Client: How does a binder grip a site where greasy side chains lie between flexible, charged lysines? The target is a thioredoxin family protein from Enterococcus faecalis, and the binder is a nanobody.

Target sequence: MNTFTETNLDTALANTEQPKIIYFSKEGCPDCDKMNQFLTENETMLTYPVQKIELTKEKNQTKLIQLLSQHNIKTVPSFLLIKNQKRQKVELKKTKNSIQFLRLNQD

Starting nanobody: QVQLVESGGGLVQAGGSLRLSCAASGSSSFLLDMGWYRQAPGKQRELVAAINVLDTPTYADSVKGRFTLSRDNAKNTVYLQMNSLKPEDTAVYYCNVDLDGNYWGQGTQVTVSS

Folding the sequences together gives this model.
Amino acid sequence: MNTFTETNLDTALANTEQPKIIYFSKEGCPDCDKMNQFLTENETMLTYPVQKIELTKEKNQTKLIQLLSQHNIKTVPSFLLIKNQKRQKVELKKTKNSIQFLRLNQD
Amino acid sequence: QVQLVESGGGLVQAGGSLRLSCAASGSSSFLLDMGWYRQAPGKQRELVAAINVLDTPTYADSVKGRFTLSRDNAKNTVYLQMNSLKPEDTAVYYCNVDLDGNYWGQGTQVTVSS
Repeated sequence: MNTFTETNLDTALANTEQPKIIYFSKEGCPDCDKMNQFLTENETMLTYPVQKIELTKEKNQTKLIQLLSQHNIKTVPSFLLIKNQKRQKVELKKTKNSIQFLRLNQD
Repeated sequence: QVQLVESGGGLVQAGGSLRLSCAASGSSSFLLDMGWYRQAPGKQRELVAAINVLDTPTYADSVKGRFTLSRDNAKNTVYLQMNSLKPEDTAVYYCNVDLDGNYWGQGTQVTVSS
């Protein structure tokens, strides 16, 4: 069963054996409030485990800033897929029965 | 597309204060990084203050202790409180965000007379 849970960055990056989503959220961001509610209400439709990093609670700020910069993450809410030892910025899309995470089309 | 709306510039005597604001509109996403730059006549545009994803501000040495940058997360708006203004602070102040390219405001003139 794929779950929506909150964790810290070190824990999220330590277990890469299975694919998962790292979701960056910031308290005070209205779209993040909506996304948090949406993910909570639709947990059973997740196609990957989703681990939320709350930016205001993250203790390892240097590592957080480096990760966001490395993947050109400049807005929240944002999602990073970890799969096959690769990290890739993705977007959430809801279908009728599932929540999907799709690559951003880039030239 | 992001539109940046700047306000708060003007003419003030040395030792006075001004508060600049920059509101980002036309975006559904919360912007993580925003900043202020300034350009005086005959000089290159220089960073004044920027605020990062953790709401931590960074200041140019020339304004440190006199200027305070803050953010209203709900409005995607940053404020630059400028205190103890000096004639050398006279410049056009520009708001900037870096997303899929650099977005700049039109600039707001700050003039500090002695």

Consultant: It has to cover nonpolar surface without leaving polar groups stranded. The structures here are computed, and the effect of each substitution is inferred from a model's assessment of the interface rather than measured. Nanobody numbering is sequential along the chain.

At the start, the binder's CDR1 runs along the target's Lys74 to Val76 loop. CDR2 meets a helical patch including Ile65 and Leu68, while its Asp55 pairs with target Lys26. CDR3 holds target Lys74.

Client: What happens in the first trial, Ser28Tyr/Ser29Tyr in CDR1?

Consultant: It brings a large predicted loss, with no reliable binding geometry. Binder Ser28 had grazed target Asp31, and Ser29 had rested against Thr75. Two aromatic rings may crowd this spot, though either could be responsible.

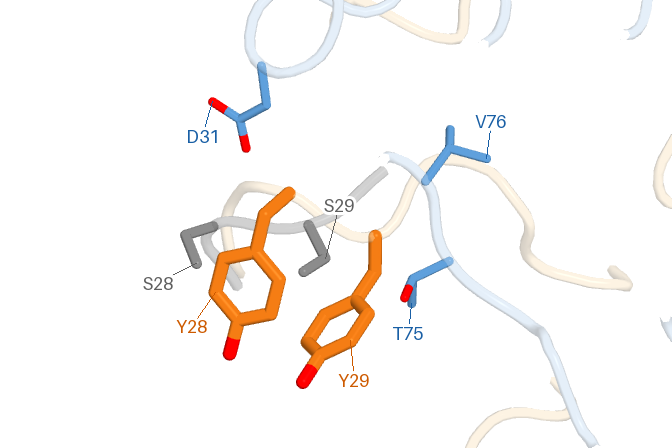
Ser28Tyr/Ser29Tyr near target Asp31, Thr75 and Val76, with old side chains gray, new ones orange and target residues blue. Here and below, any dashes link polar atoms that lie close in one sampled model; only those that persist from model to model count as bonds in the text.

Client: And Phe30Leu/Leu31Ile, just along the loop?

Consultant: That is a predicted gain, and the pair becomes the best design so far. Leu30 keeps the phenylalanine's contacts with target Lys26, Cys29 and Val76, including the main-chain hydrogen bond to Val76. Ile31, like the leucine, only brushes Lys74 and Thr75. The binder's framework Ala74 newly meets target Pro30, so the nanobody may settle differently, but neither substitution can be credited alone.

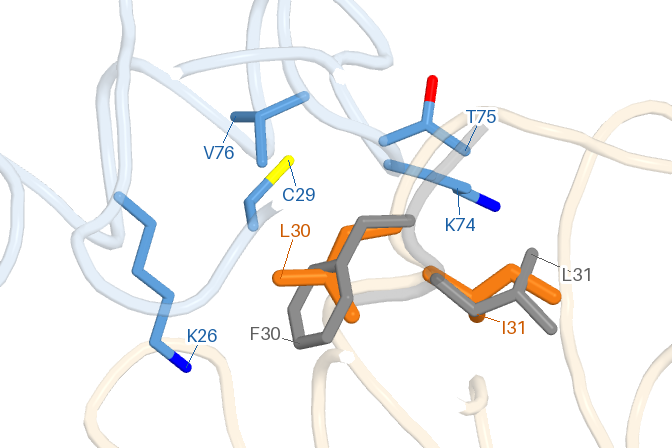
Phe30Leu/Leu31Ile beside target Lys26, Cys29, Lys74, Thr75 and Val76.

Client: What does Leu54Phe do in CDR2?

Consultant: Predicted binding is stronger, and Phe54 is carried forward. The leucine lay against target Gln61 and Ile65; the ring keeps both and reaches Leu64, probably burying more of the helix's nonpolar face.

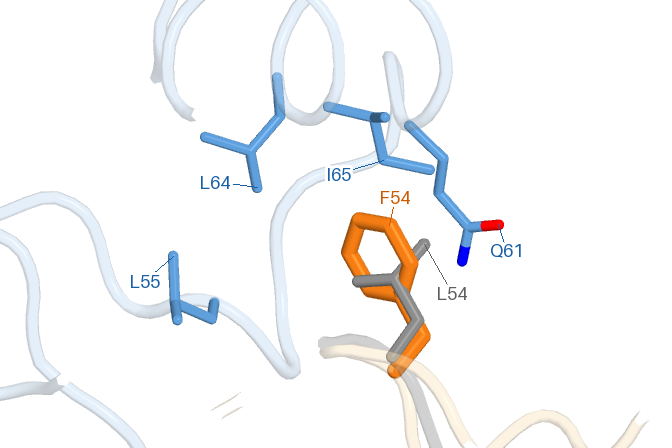
Leu54Phe with target Leu55, Gln61, Leu64 and Ile65.

Client: How does Leu32Met/Asp55Glu compare with that design?

Consultant: It is predicted to be strongly deleterious, and the model cannot place the binder convincingly. Binder Leu32 had nestled against target Lys74, Thr75 and Val76, with a main-chain hydrogen bond to Lys74, while Asp55 formed the salt bridge to Lys26. Both substitutions keep the chemical class but add length, so either might upset a close fit.

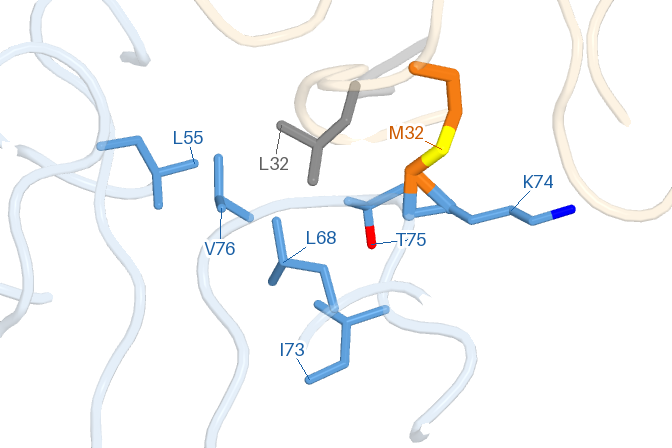
Leu32Met among target Leu55, Leu68 and Ile73 to Val76.

Client: What about Leu32Val alone?

Consultant: Predicted binding is weaker. Valine still touches target Lys74, but gives up Thr75, Val76 and the main-chain hydrogen bond. A shorter side chain, branched next to the backbone, seems unable to seat CDR1 as leucine does.

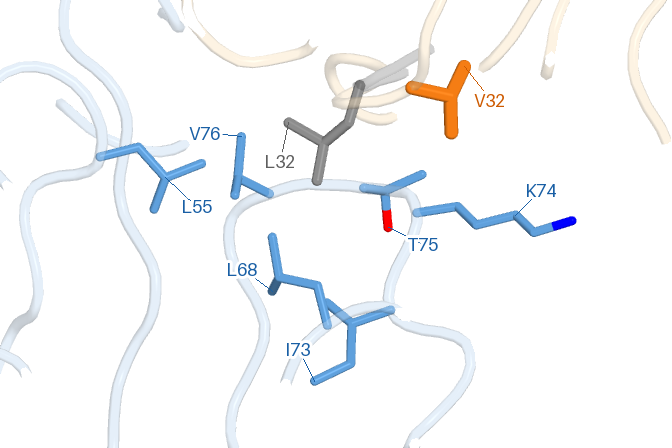
Leu32Val among target Leu55, Leu68 and Ile73 to Val76.

Client: How does Ser29Asn fare?

Consultant: It is predicted to be neutral, so serine stays. Asparagine adds a hydrogen bond to target Thr75 and contact with Val76, but binder Ser28 loses a hydrogen bond it has to target Asp31 in the best design so far. The changes may cancel.

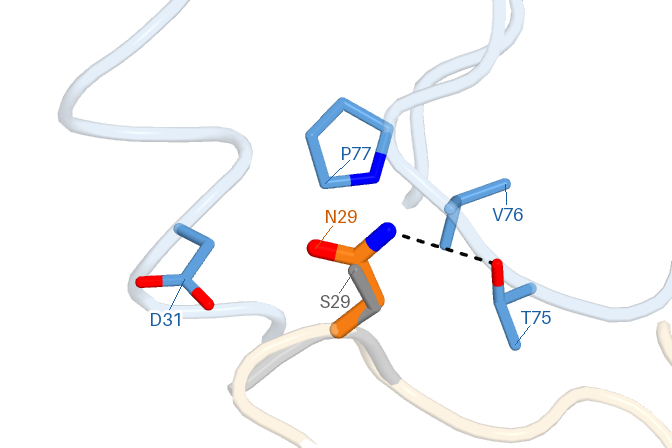
Ser29Asn near target Asp31, Thr75, Val76 and Pro77.

Client: And Phe54Glu/Leu99Gly, spanning CDR2 and CDR3?

Consultant: The predicted loss is large, and no dependable complex emerges. Glutamate puts a charge where the ring covered target Gln61, Leu64 and Ile65, which is plausibly costly. Glycine may also loosen CDR3, where Leu99 had a backbone hydrogen bond with target Lys74.

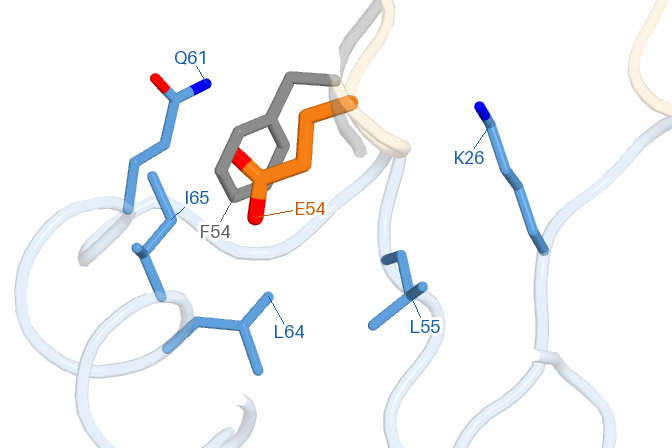
Phe54Glu, laid onto the earlier design's pose, with target Lys26, Leu55, Gln61, Leu64 and Ile65.

Client: What comes of Ile31Tyr/Asp98Asn?

Consultant: A predicted loss. Tyr31 leans on target Thr75, which isoleucine only skimmed. Asn98 still touches target Lys74, but lacks the aspartate's salt bridge and backbone hydrogen bond. This trial cannot separate the added bulk from the missing charge.

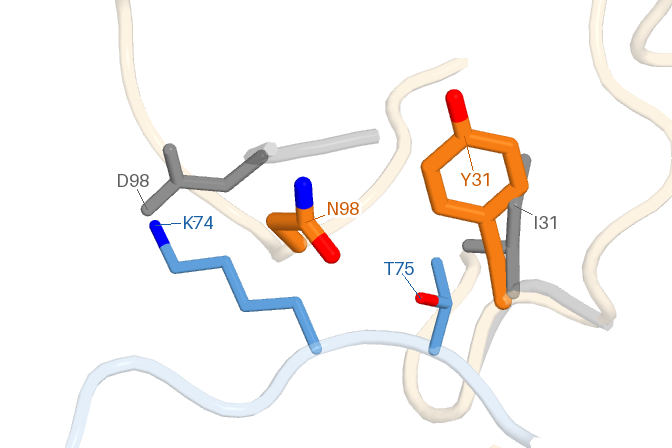
Ile31Tyr/Asp98Asn beside target Lys74 and Thr75.

Client: What is the effect of Val53Asp in CDR2?

Consultant: Predicted binding is much weaker. The backbone hydrogen bond to target Lys26 survives, but the valine's contact with target Leu55 goes, and binder Asp98 leaning on Lys74 does not compensate. A carboxylate probably pays heavily for shedding water beside this nonpolar patch.

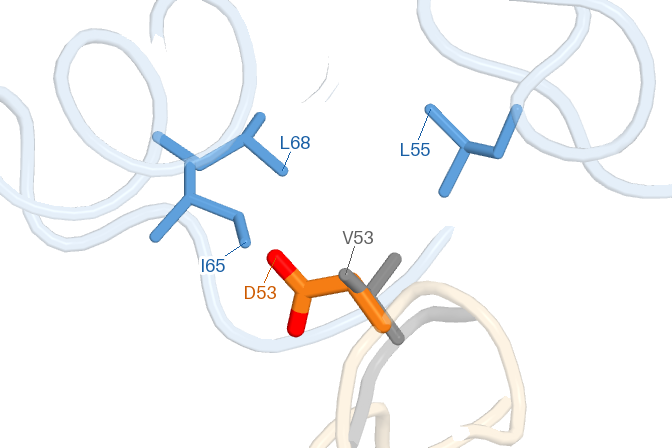
Val53Asp facing target Leu55, Ile65 and Leu68.

Client: And Ser29Gly/Val53Leu?

Consultant: This gives a large predicted gain and becomes the best design so far. Leu53 keeps the bond to target Lys26 and trades Leu55 for Leu64 and Ile65, while binder Leu32 picks up target Leu55. Gly29 only grazes target Asp31, Thr75 and Val76, and binder Ser28 loses its bond to Asp31. Leucine's reach and glycine's pliability could both help the loops settle, but neither is tested alone.

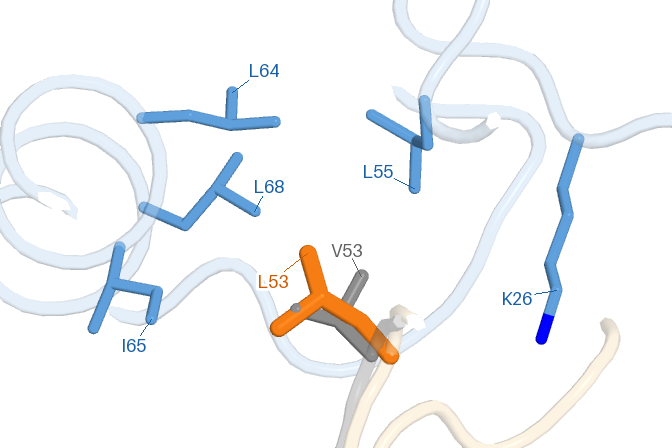
Val53Leu with target Lys26, Leu55, Leu64, Ile65 and Leu68.

Client: From there, what does Leu53Asp do?

Consultant: It is predicted to be strongly deleterious. The bond to target Lys26 remains, but contact with Leu64 and Ile65 disappears. Binder Leu30 gains target Lys26 and Phe54 gains target Leu55, while CDR3's hold on Lys74 loosens and the framework leaves Pro30. In both backgrounds, aspartate seems ill suited to this greasy surface.

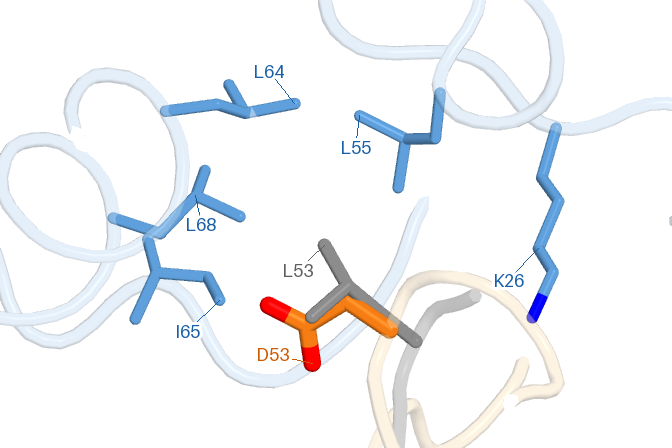
Leu53Asp with target Lys26, Leu55, Leu64, Ile65 and Leu68.

Client: How about Asp98Gly/Leu99Gly in CDR3?

Consultant: The result is a predicted loss. Asp98 had held target Lys74 by a salt bridge and a backbone hydrogen bond, with Leu99 lying against it. The glycines hardly reach the lysine, and may also make the loop floppier.

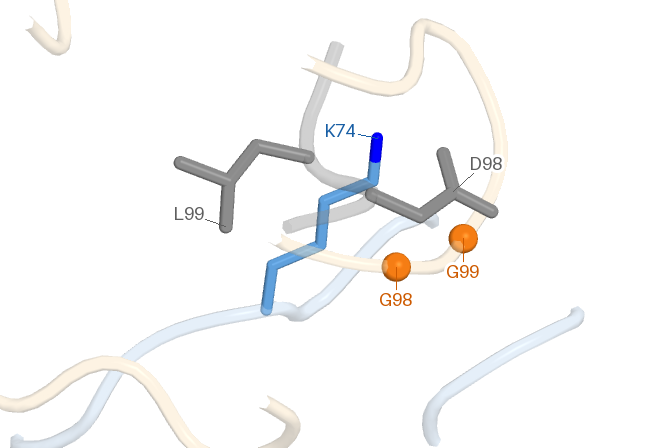
Asp98Gly/Leu99Gly at target Lys74, with the old binder laid onto the new pose.

Client: And Asp98Asn by itself?

Consultant: Predicted binding is essentially unchanged, and aspartate is retained. Asparagine gives up the salt bridge but hydrogen-bonds to target Lys74, so a neutral polar partner appears sufficient. That casts suspicion on Tyr31 in the earlier pairing, although the background differed.

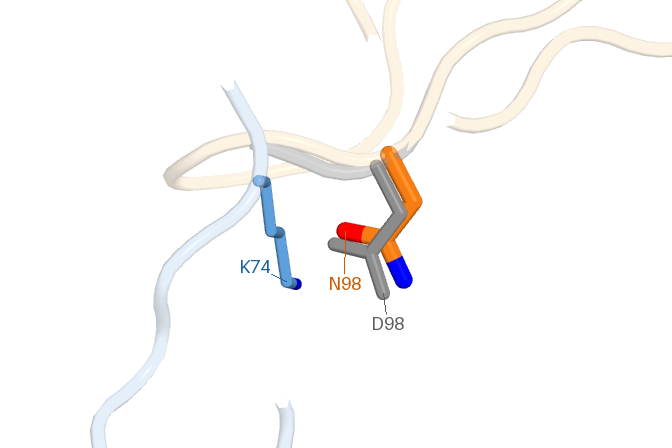
Asp98Asn beside target Lys74.

Client: What follows from Gly29Ala/Leu53Ile?

Consultant: A large predicted loss. Ile53 keeps the leucine's partners, target Lys26, Leu64 and Ile65, and Ala29 rests on Thr75. Binder Ser28 regains target Asp31 and Leu30 meets Lys26, while Leu32 loses target Leu55. Those contacts hardly explain so large a drop; the added methyl or the shifted branch may alter how the loops sit.

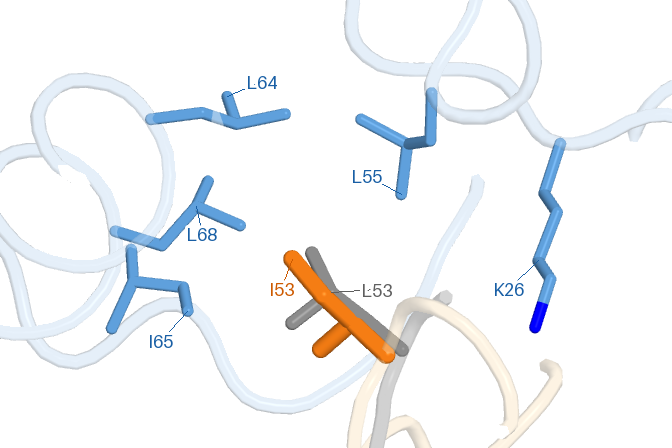
Leu53Ile with target Lys26, Leu55, Leu64, Ile65 and Leu68.

Client: What about Leu32Asp/Leu53Gln?

Consultant: Predicted binding is far weaker, with no trustworthy arrangement of the two proteins. Binder Leu32 had covered target Leu55 and Lys74 to Val76, and Leu53 had covered Leu64 and Ile65. Polar replacements probably forfeit much of that hydrophobic burial.

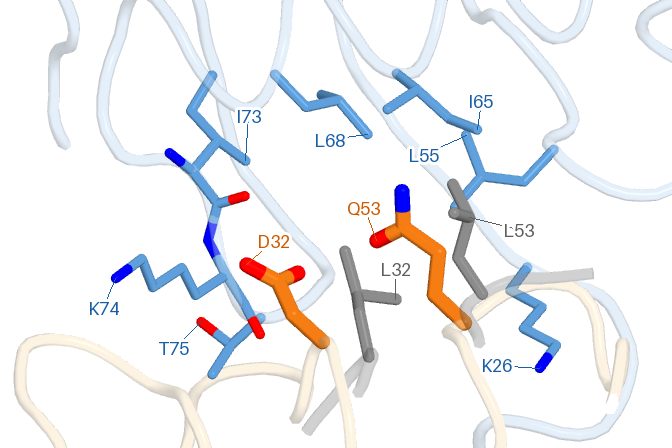
Leu32Asp/Leu53Gln, laid onto the earlier design's pose, with target Lys26, Leu55, Ile65, Leu68 and Ile73 to Thr75.

Client: And Leu32Tyr?

Consultant: This is predicted to be strongly deleterious, leaving the binder's position uncertain. The space leucine filled between target Leu55 and the Lys74 to Val76 loop may not accept a rigid ring tipped with a hydroxyl.

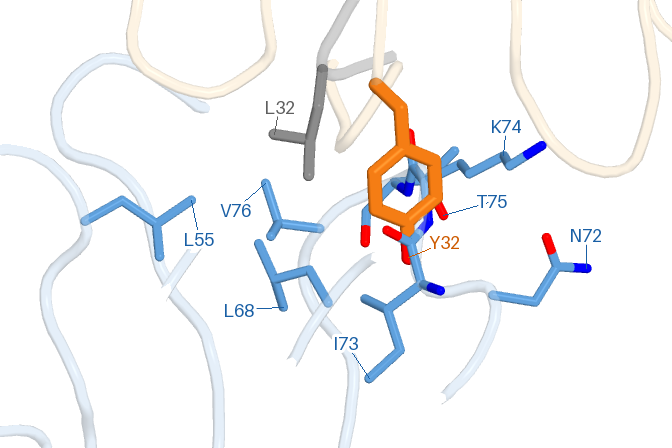
Leu32Tyr, laid onto the earlier design's pose, with target Leu55, Leu68 and Asn72 to Val76.

Client: How does Gly29Arg/Leu32Ala turn out?

Consultant: The model gives a large predicted loss and no credible docking. Arginine brings bulk and charge where glycine skimmed target Asp31, Thr75 and Val76, while alanine removes most of the side chain that reached target Leu55. Either could be enough.

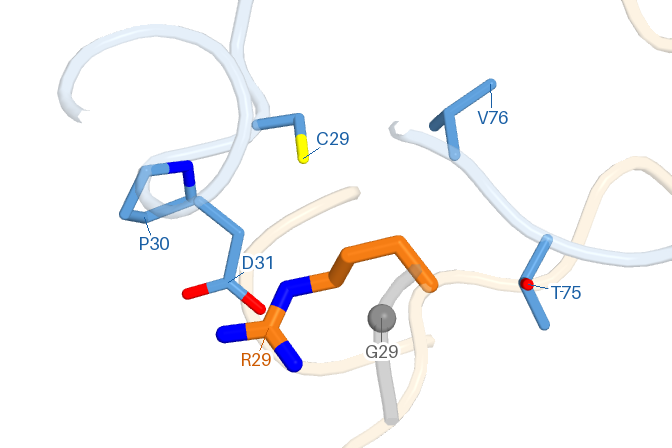
Gly29Arg near target Cys29, Pro30, Asp31, Thr75 and Val76.

Client: What happens with Leu32Phe/Phe54Leu?

Consultant: Predicted binding is much weaker. Phe32 keeps the leucine's contacts and adds target Leu68 and Ile73, but Leu54 slips off Leu64 and Ile65, touching Leu55 and Gln61. Binder Leu53 also loses Leu64, and CDR3's hold on Lys74 weakens. Leucine at 54 was already less favored, and the ring at 32 may wedge neighboring loops away, so extra contacts at one position need not improve the whole.

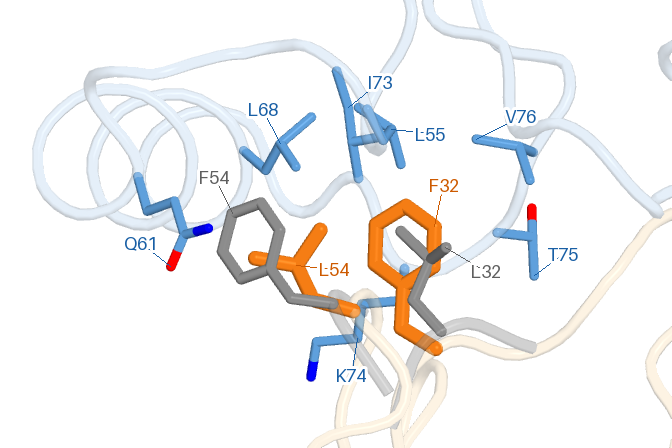
Leu32Phe/Phe54Leu with target Leu55, Gln61, Leu68 and Ile73 to Val76.

Client: And Ser28Leu?

Consultant: It is predicted to be neutral and is not kept. Serine just brushed target Thr75, and the leucine variant has a backbone hydrogen bond to it. The side chain itself probably contributes little.

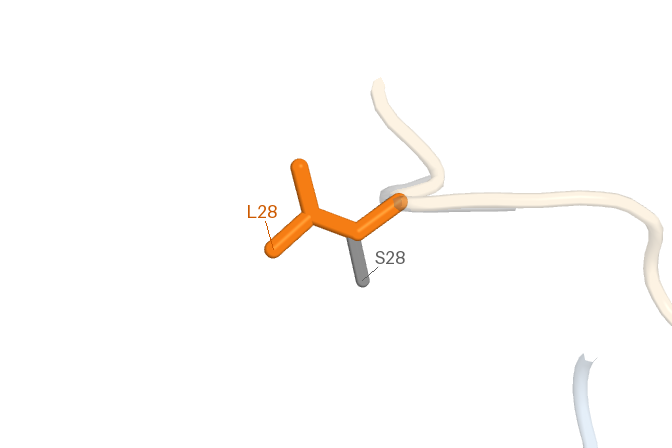
Ser28Leu, with no target residue close enough to be drawn.

Client: Which design is best overall?

Consultant: The one carrying Ser29Gly/Phe30Leu/Leu31Ile/Val53Leu/Leu54Phe. Its predicted binding is much stronger than that of the starting nanobody, and its interface is confidently modelled.

Final nanobody: QVQLVESGGGLVQAGGSLRLSCAASGSSGLILDMGWYRQAPGKQRELVAAINLFDTPTYADSVKGRFTLSRDNAKNTVYLQMNSLKPEDTAVYYCNVDLDGNYWGQGTQVTVSS

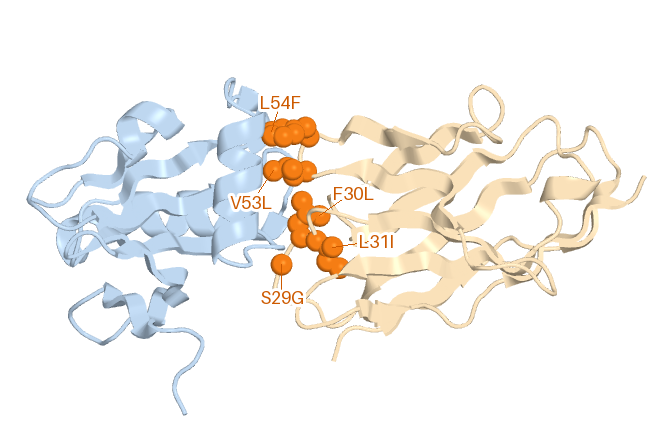
The whole final complex, with the target pale blue, the binder pale orange and side chains that differ from the start as orange spheres.

Client: So what does this target want from a binder?

Consultant: The predictions favor well-fitted hydrophobic side chains flanked by polar partners for the lysines. Binder Leu32 fits between target Leu55 and the Lys74 to Val76 loop, and it and Leu30 hydrogen-bond to that loop through the main chain. Leu53 and Phe54 cover target Leu64 and Ile65. Glycine at binder 29 accompanies the largest gain, though only alongside Leu53.

At the edges, the favored design keeps binder Asp55 against target Lys26, and Asp98 with Leu99 against Lys74. Asparagine serves about equally at 98, and leucine at 28.

The predictions argue against aspartate at 53, valine or tyrosine at 32, and stripping 98 and 99 to glycine. Every other replacement of Leu32, bulky residues at 29 and glutamate at 54 also fare poorly, though only in pairs, so those warnings are less certain.